Interviewer: The starting design is a nanobody against a DUF4375 domain-containing protein from Aquimarina.

Target: MSISDLDQKWFDFTGQYVDKLNQNNGDWSQLTKEEQELAALWRLEMDVHNGGFLQFFTNWGIDCYEHAIRCLKKIGAKKSLDIIRSSFTVIDKYKEDKRLKAYFDLYKLISEDDHTQLDLLDNQYWELPDNIQELTFRVYQVR

Starting nanobody: QVQLQESGGGLVQAGGSLRLSCAASGNTYENFRMGWYRQAPGKEREFVAAIRENGRTHYADSVKGRFTISRDNAKNTVYLQMNSLKPEDTAVYYCASAFLLYWGQGTQVTVSS

The two are predicted to dock like this:
Amino acid sequence: MSISDLDQKWFDFTGQYVDKLNQNNGDWSQLTKEEQELAALWRLEMDVHNGGFLQFFTNWGIDCYEHAIRCLKKIGAKKSLDIIRSSFTVIDKYKEDKRLKAYFDLYKLISEDDHTQLDLLDNQYWELPDNIQELTFRVYQVR
Amino acid sequence: QVQLQESGGGLVQAGGSLRLSCAASGNTYENFRMGWYRQAPGKEREFVAAIRENGRTHYADSVKGRFTISRDNAKNTVYLQMNSLKPEDTAVYYCASAFLLYWGQGTQVTVSS
């Protein structure tokens, strides 16, 4: 099986749960726990590999983060989990900032030093420290 | 649909140089992070280099100082300039878009001593 075949199967498998979430207007409660995990993992992978953790948090917020870390723990992606937790620590500094009306405001509020820290964490994640695709298939059964 | 086509691989002696190209077609409205990964026989794929939409770059430690990633957004093309090549750089090199779904077919780079 080629790299592209495994990635395509993973994309198709996880993406169906994002489709379900979207069909339910973003209401996570309409998904089972396992479906929440897989939908959040899809969103994490797509956004972090596009615009990094800042893009992920501004688009999807803390609810998606919580489902994503539950998924990363379950599949044993320990290095990736450590990285995303570090990125959350940076974002979480801003939770008491009264200028934070919506997560999109983080683009304006993030200090230069915190933006640099998020960039470094993005770089670590992009080095593929865990084989997310393989770990996903080991743990989640396709029905 | 995004399609990626790598070119520029080949056989080169140690210490030599090659320039890889990755032409993107299809969805040209999106400015994505682009990257190069490589895979040697029997090994997992390895990150090589990435370039962000804004031009900022990141390199694996093993290639830093020897390889340079760049992009030409007018041509939707990403380049990898590889200098001071070593036998351990031997691999199939893949271009990848921001989404892990979009990979090219790969181009073989072989570095002989």

How does it sit?

Designer: Structures and outcomes here are all computed, so a prediction settles each comparison, with no laboratory measurement behind it. Numbering is sequential along each chain and follows no antibody scheme.

The nanobody meets a mostly helical surface. In CDR1, R33 reaches target H49 and W126. CDR2 faces target W126, N123 and the acidic D119, D122 and E127, while CDR3 lies against target F11, M46, H49 and N50. The framework joins in, with Y37 and F47 along target W126 to L128, and R45 and W103 at target I3 and D7. This design is the reference until a replacement improves on it.

Interviewer: The first round is A50M. This CDR2 alanine rests against target W126. What does methionine do?

Designer: The variant is predicted to bind worse. M50 touches target N123 as well as W126, and binder R33 gains a hydrogen bond to target H49, but binder A98 leaves target N50. The extra bulk may shift the nanobody's seating.

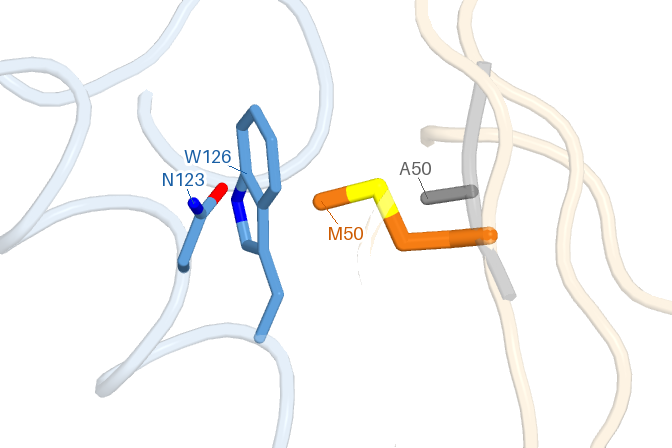
A50M beside target N123 and W126, with the old side chain in gray, the new one in orange and target residues in blue. Here and below, any dashes link polar atoms that lie close in one sampled model; the description keeps to bonds found in a majority of the models.

Interviewer: What about R33P? The arginine hydrogen-bonds to the backbone of target H49 and leans on W126.

Designer: It is predicted to bind worse, and no reliable placement emerges. Proline removes the long side chain and restricts the CDR1 backbone, and either could be responsible.

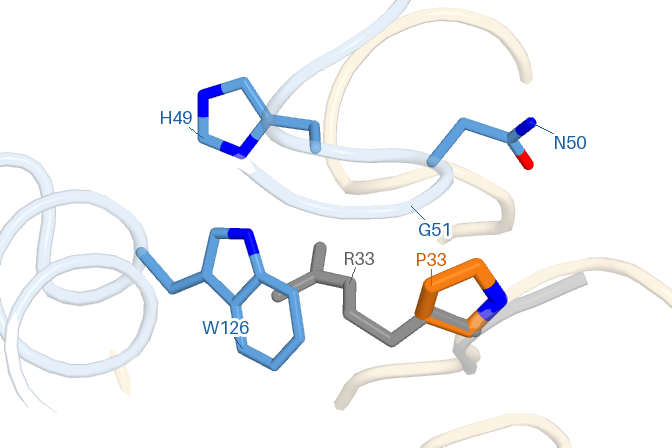
R33P with target H49, N50, G51 and W126.

Interviewer: In CDR2, R52 forms salt bridges with target D119 and D122 and lies against W126. How does R52K fare?

Designer: Lysine is predicted to bind worse. It keeps only the bridge to target D119, and binder A50 loses touch with target W126. Positive charge alone apparently cannot stand in for arginine's broad, flat guanidinium group.

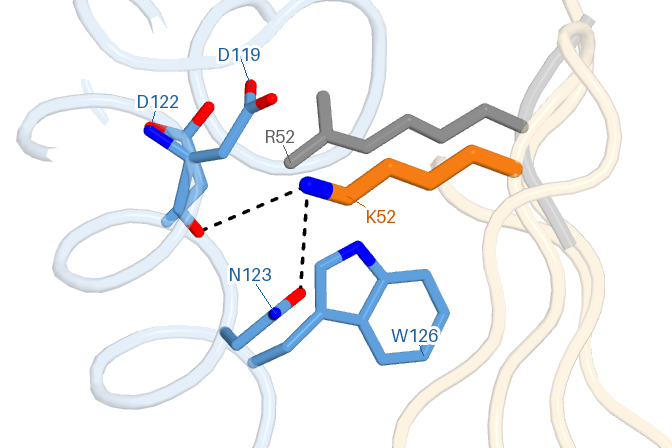
R52K with target D119, D122, N123 and W126.

Interviewer: R56, in the same loop, also pairs with target D119. What happens with R56A?

Designer: Predicted binding is about the same, so the reference stays. Alanine makes no consistent contact with the target. The lost salt bridge seems dispensable, perhaps because binder R52 already engages that aspartate.

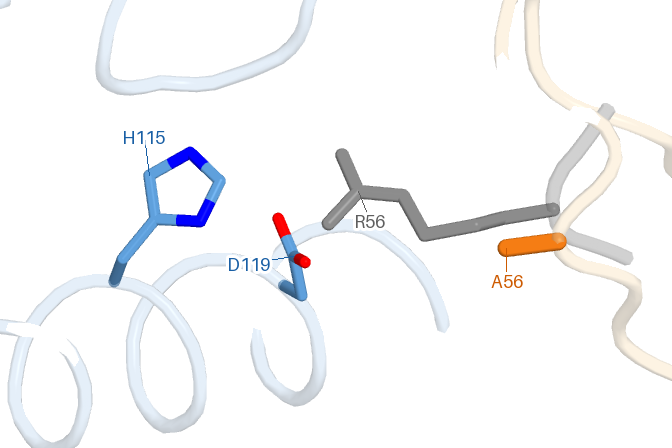
R56A with target H115 and D119.

Interviewer: R52I puts a branched hydrocarbon where arginine meets target D119, D122 and W126. And the result?

Designer: That design is predicted to bind far worse. Its position on the target is uncertain, but isoleucine can form no salt bridges, which probably makes it a poor partner for the two aspartates.

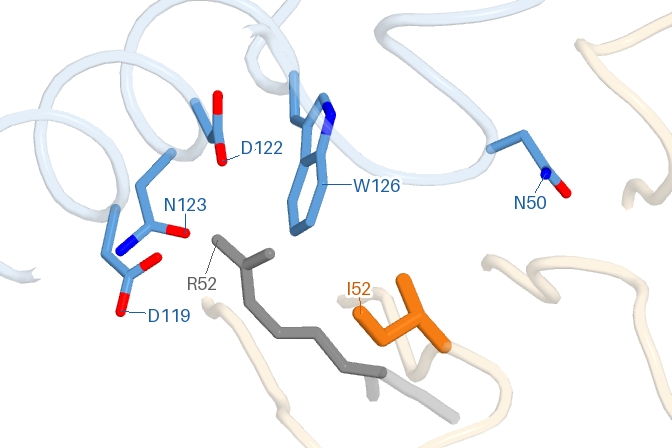
R52I with target N50, D119, D122, N123 and W126.

Interviewer: H58 in CDR2 hydrogen-bonds to target N123 and E127. How about H58D?

Designer: With aspartate, the nanobody is predicted to bind far worse. There is no dependable arrangement to inspect, though a negative charge beside target E127 would plausibly turn a hydrogen bond into repulsion.

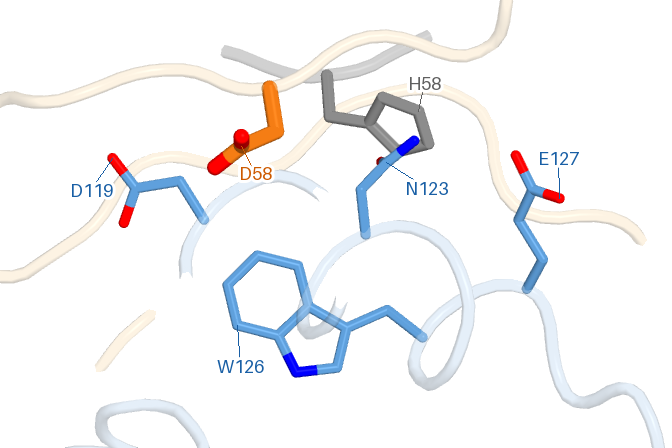
H58D with target D119, N123, W126 and E127.

Interviewer: In CDR3, A98 sits against target N50. What comes of A98G?

Designer: It is predicted to bind better and becomes the reference. G98 makes a backbone-to-backbone hydrogen bond with target N50. Removing the methyl group likely gives the loop the room or flexibility to form it.

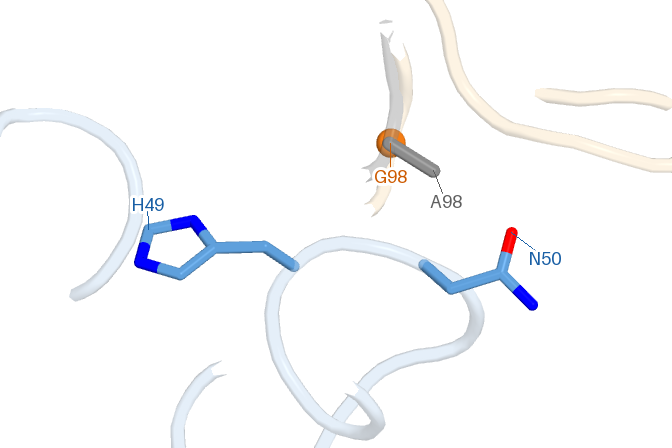
A98G with target H49 and N50.

Interviewer: N31 in CDR1 only grazes target N50. What does N31I change?

Designer: This variant is predicted to bind better, making N31I+A98G the reference. Isoleucine hardly reaches target N50 either, but its binder neighbours E30 and F32 gain backbone hydrogen bonds to that residue. The benefit may therefore come indirectly, through the shape of the loop.

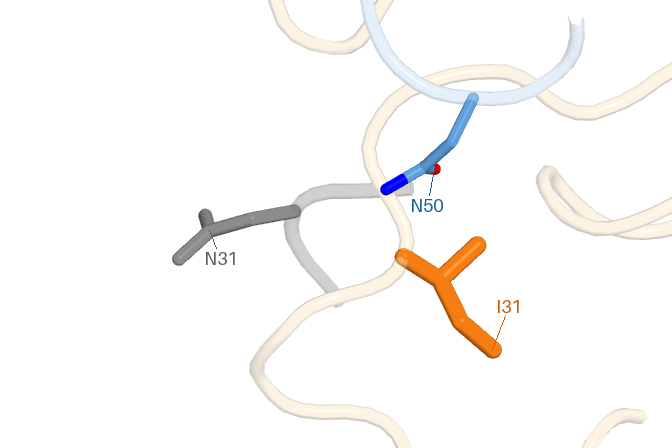
N31I with target N50.

Interviewer: And L100P, where the CDR3 leucine contacts target H49?

Designer: Proline here is predicted to bind worse. It touches target F11 instead, and CDR1 rearranges its contacts. Binder F32 picks up target G51 and W126, and binder R33 trades its bond to the target H49 backbone for another with that residue. Binder E30 and F32 lose their backbone bonds to target N50, which may outweigh the gains.

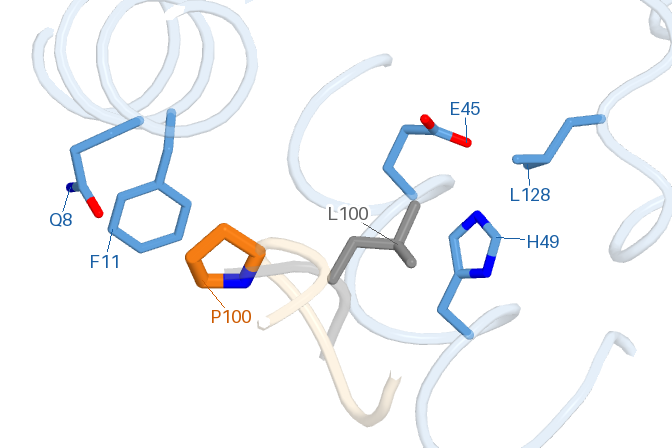
L100P with target Q8, F11, E45, H49 and L128.

Interviewer: G98P replaces the glycine whose backbone bonds to that of target N50. How does it compare?

Designer: It is predicted to bind worse than the reference. P98 touches target N50 without the hydrogen bond, much as alanine does. Proline is rigid and has no amide hydrogen, so this fits the idea that the backbone bond is what matters here.

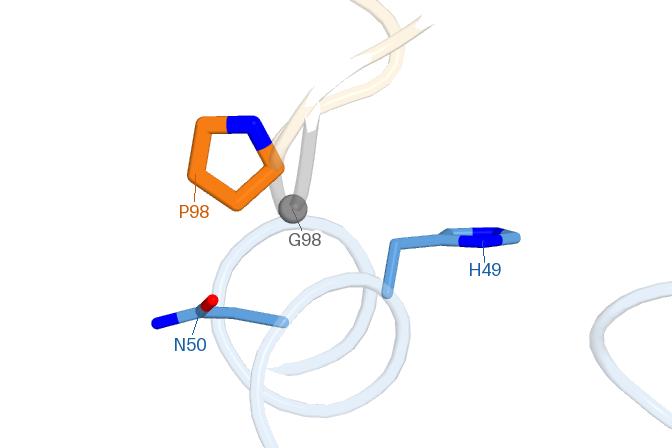
G98P with target H49 and N50.

Interviewer: In the current reference, R52 contacts target D119, D122 and W126, with hydrogen bonds to N123 and the D119 backbone too. What about R52F?

Designer: The design is predicted to bind far worse. Phenylalanine gives up all those contacts and settles against target G51, while binder R56 gains packing against target D119. A flat ring without charge or hydrogen-bond donors seems ill suited to this acidic patch.

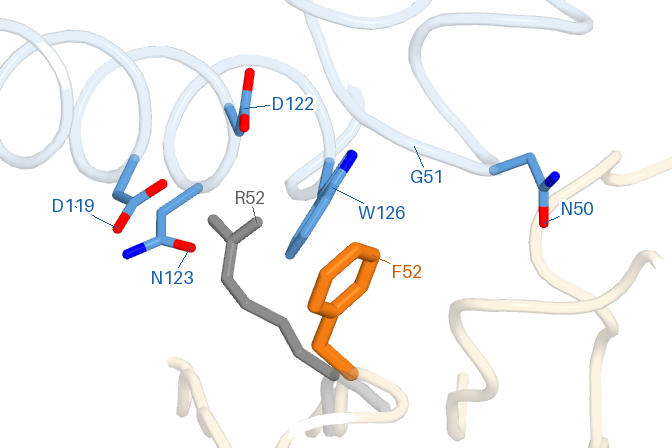
R52F with target N50, G51, D119, D122, N123 and W126.

Interviewer: Binder H58 now rests on target N123 and hydrogen-bonds to E127. Where does H58L lead?

Designer: To a design predicted to bind far worse, with no trustworthy placement. Leucine is roughly similar in size but cannot make that side-chain bond, suggesting that filling the space is not enough.

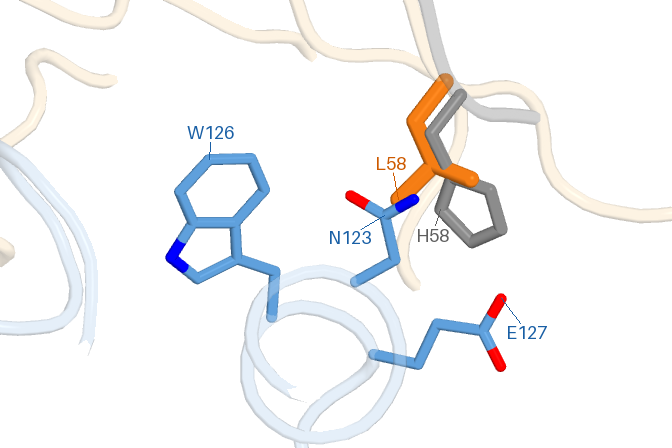
H58L with target N123, W126 and E127.

Interviewer: F99 in CDR3 lies against target M46 and N50. What is the effect of F99D?

Designer: Aspartate is predicted to bind far worse. It still touches target M46, and binder H58 gains packing against target E127. However, binder R33 loses its packing against target H49 and its backbone bond with N50, and binder Y37 loses its bond to the target W126 backbone. A small charged group is probably a poor match for methionine, and the disturbance appears to spread.

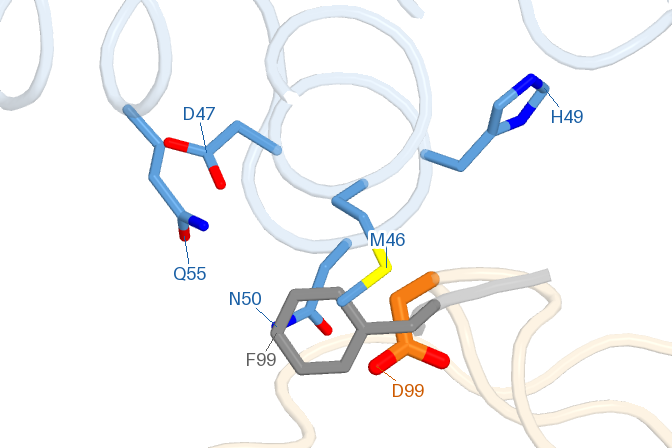
F99D with target M46, D47, H49, N50 and Q55.

Interviewer: R52K comes up again, now on N31I+A98G, where arginine engages target D119, D122, N123 and W126. How does it do in this setting?

Designer: Once more it is predicted to bind worse. This time lysine keeps both salt bridges and touches target W126, but the hydrogen bonds to target N123 and the D119 backbone go, as does binder R33's backbone bond with target N50. Arginine's ability to donate hydrogen bonds in several directions may be the difference.

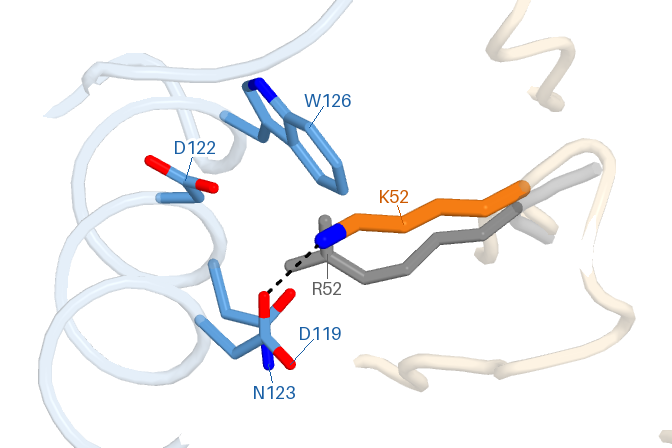
R52K with target D119, D122, N123 and W126.

Interviewer: Back in CDR1, F32 touches target N50 and makes a backbone hydrogen bond to it. What does F32N do?

Designer: It is predicted to bind better, and the reference becomes N31I+F32N+A98G. N32 keeps both interactions and adds contact with target G51. A smaller, polar side chain may fit more easily against this spot.

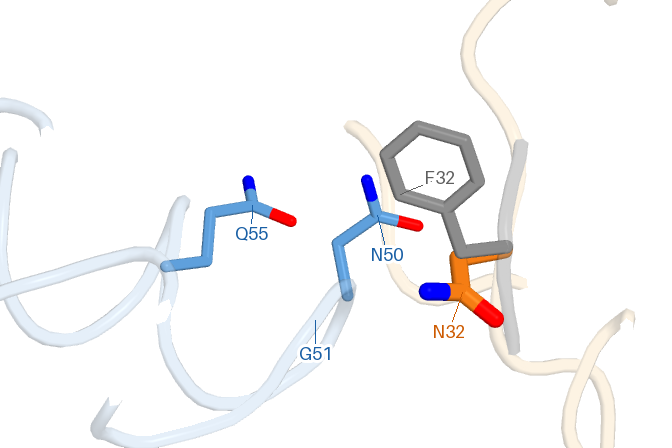
F32N with target N50, G51 and Q55.

Interviewer: Nearby, binder E30 also has a backbone hydrogen bond to target N50. And E30D?

Designer: Predicted binding is essentially unchanged, and the reference keeps glutamate. D30 makes the same bond, which presumably depends little on side-chain length.

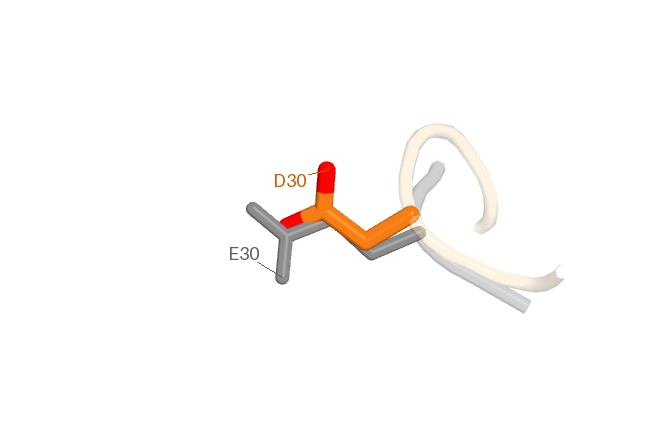
E30D, with no target residue near enough to be drawn.

Interviewer: H58Y puts tyrosine where histidine touches target N123 and bonds to E127. What follows?

Designer: The variant is predicted to bind worse. Tyrosine keeps both interactions and also lies against target E127, so the contacts do not explain the loss. Its hydrogen bond may be why it avoids the large losses of aspartate and leucine, while its greater length may strain the fit.

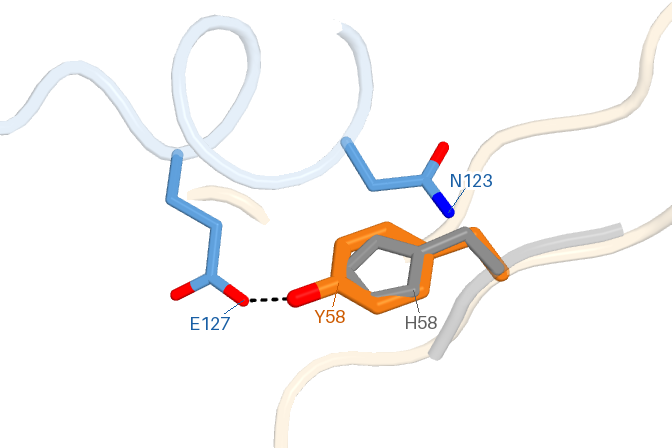
H58Y with target N123 and E127.

Interviewer: Which design comes out best overall?

Designer: N31I+F32N+A98G, which is predicted to bind far better than the starting design, with a confidently modelled interface.

Its sequence: QVQLQESGGGLVQAGGSLRLSCAASGNTYEINRMGWYRQAPGKEREFVAAIRENGRTHYADSVKGRFTISRDNAKNTVYLQMNSLKPEDTAVYYCASGFLLYWGQGTQVTVSS

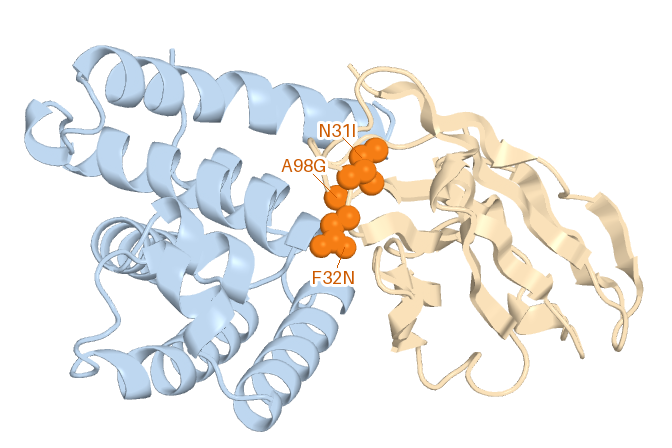
The whole final complex, with the target in pale blue, the binder in pale orange and the side chains that differ from the start as orange spheres.

Interviewer: So what does this target want from a binder?

Designer: The predictions favor backbone hydrogen bonds around target N50, made by both CDR1 and CDR3. The preferred binder residues there are glycine at 98, asparagine at 32 and isoleucine at 31, the last apparently acting through its neighbours.

Along the target's acidic stretch from D119 to E127, they favor arginine at binder position 52, combining charge, hydrogen bonding and contact with target W126, and a compact hydrogen-bonding histidine at binder position 58. They also favor keeping binder R33, the small A50 and the aromatic F99 against target M46, although each is compared with only one alternative. Framework Y37, R45, F47 and W103 and CDR3 L101 remain in the interface, but no round tests them.

Binder R56A and E30D make little predicted difference. The predictions argue against proline at binder positions 33, 98 and 100, methionine at 50, lysine at 52 and tyrosine at 58. The largest predicted losses come from hydrophobic replacements at 52, leucine at 58, and aspartate at 58 or 99.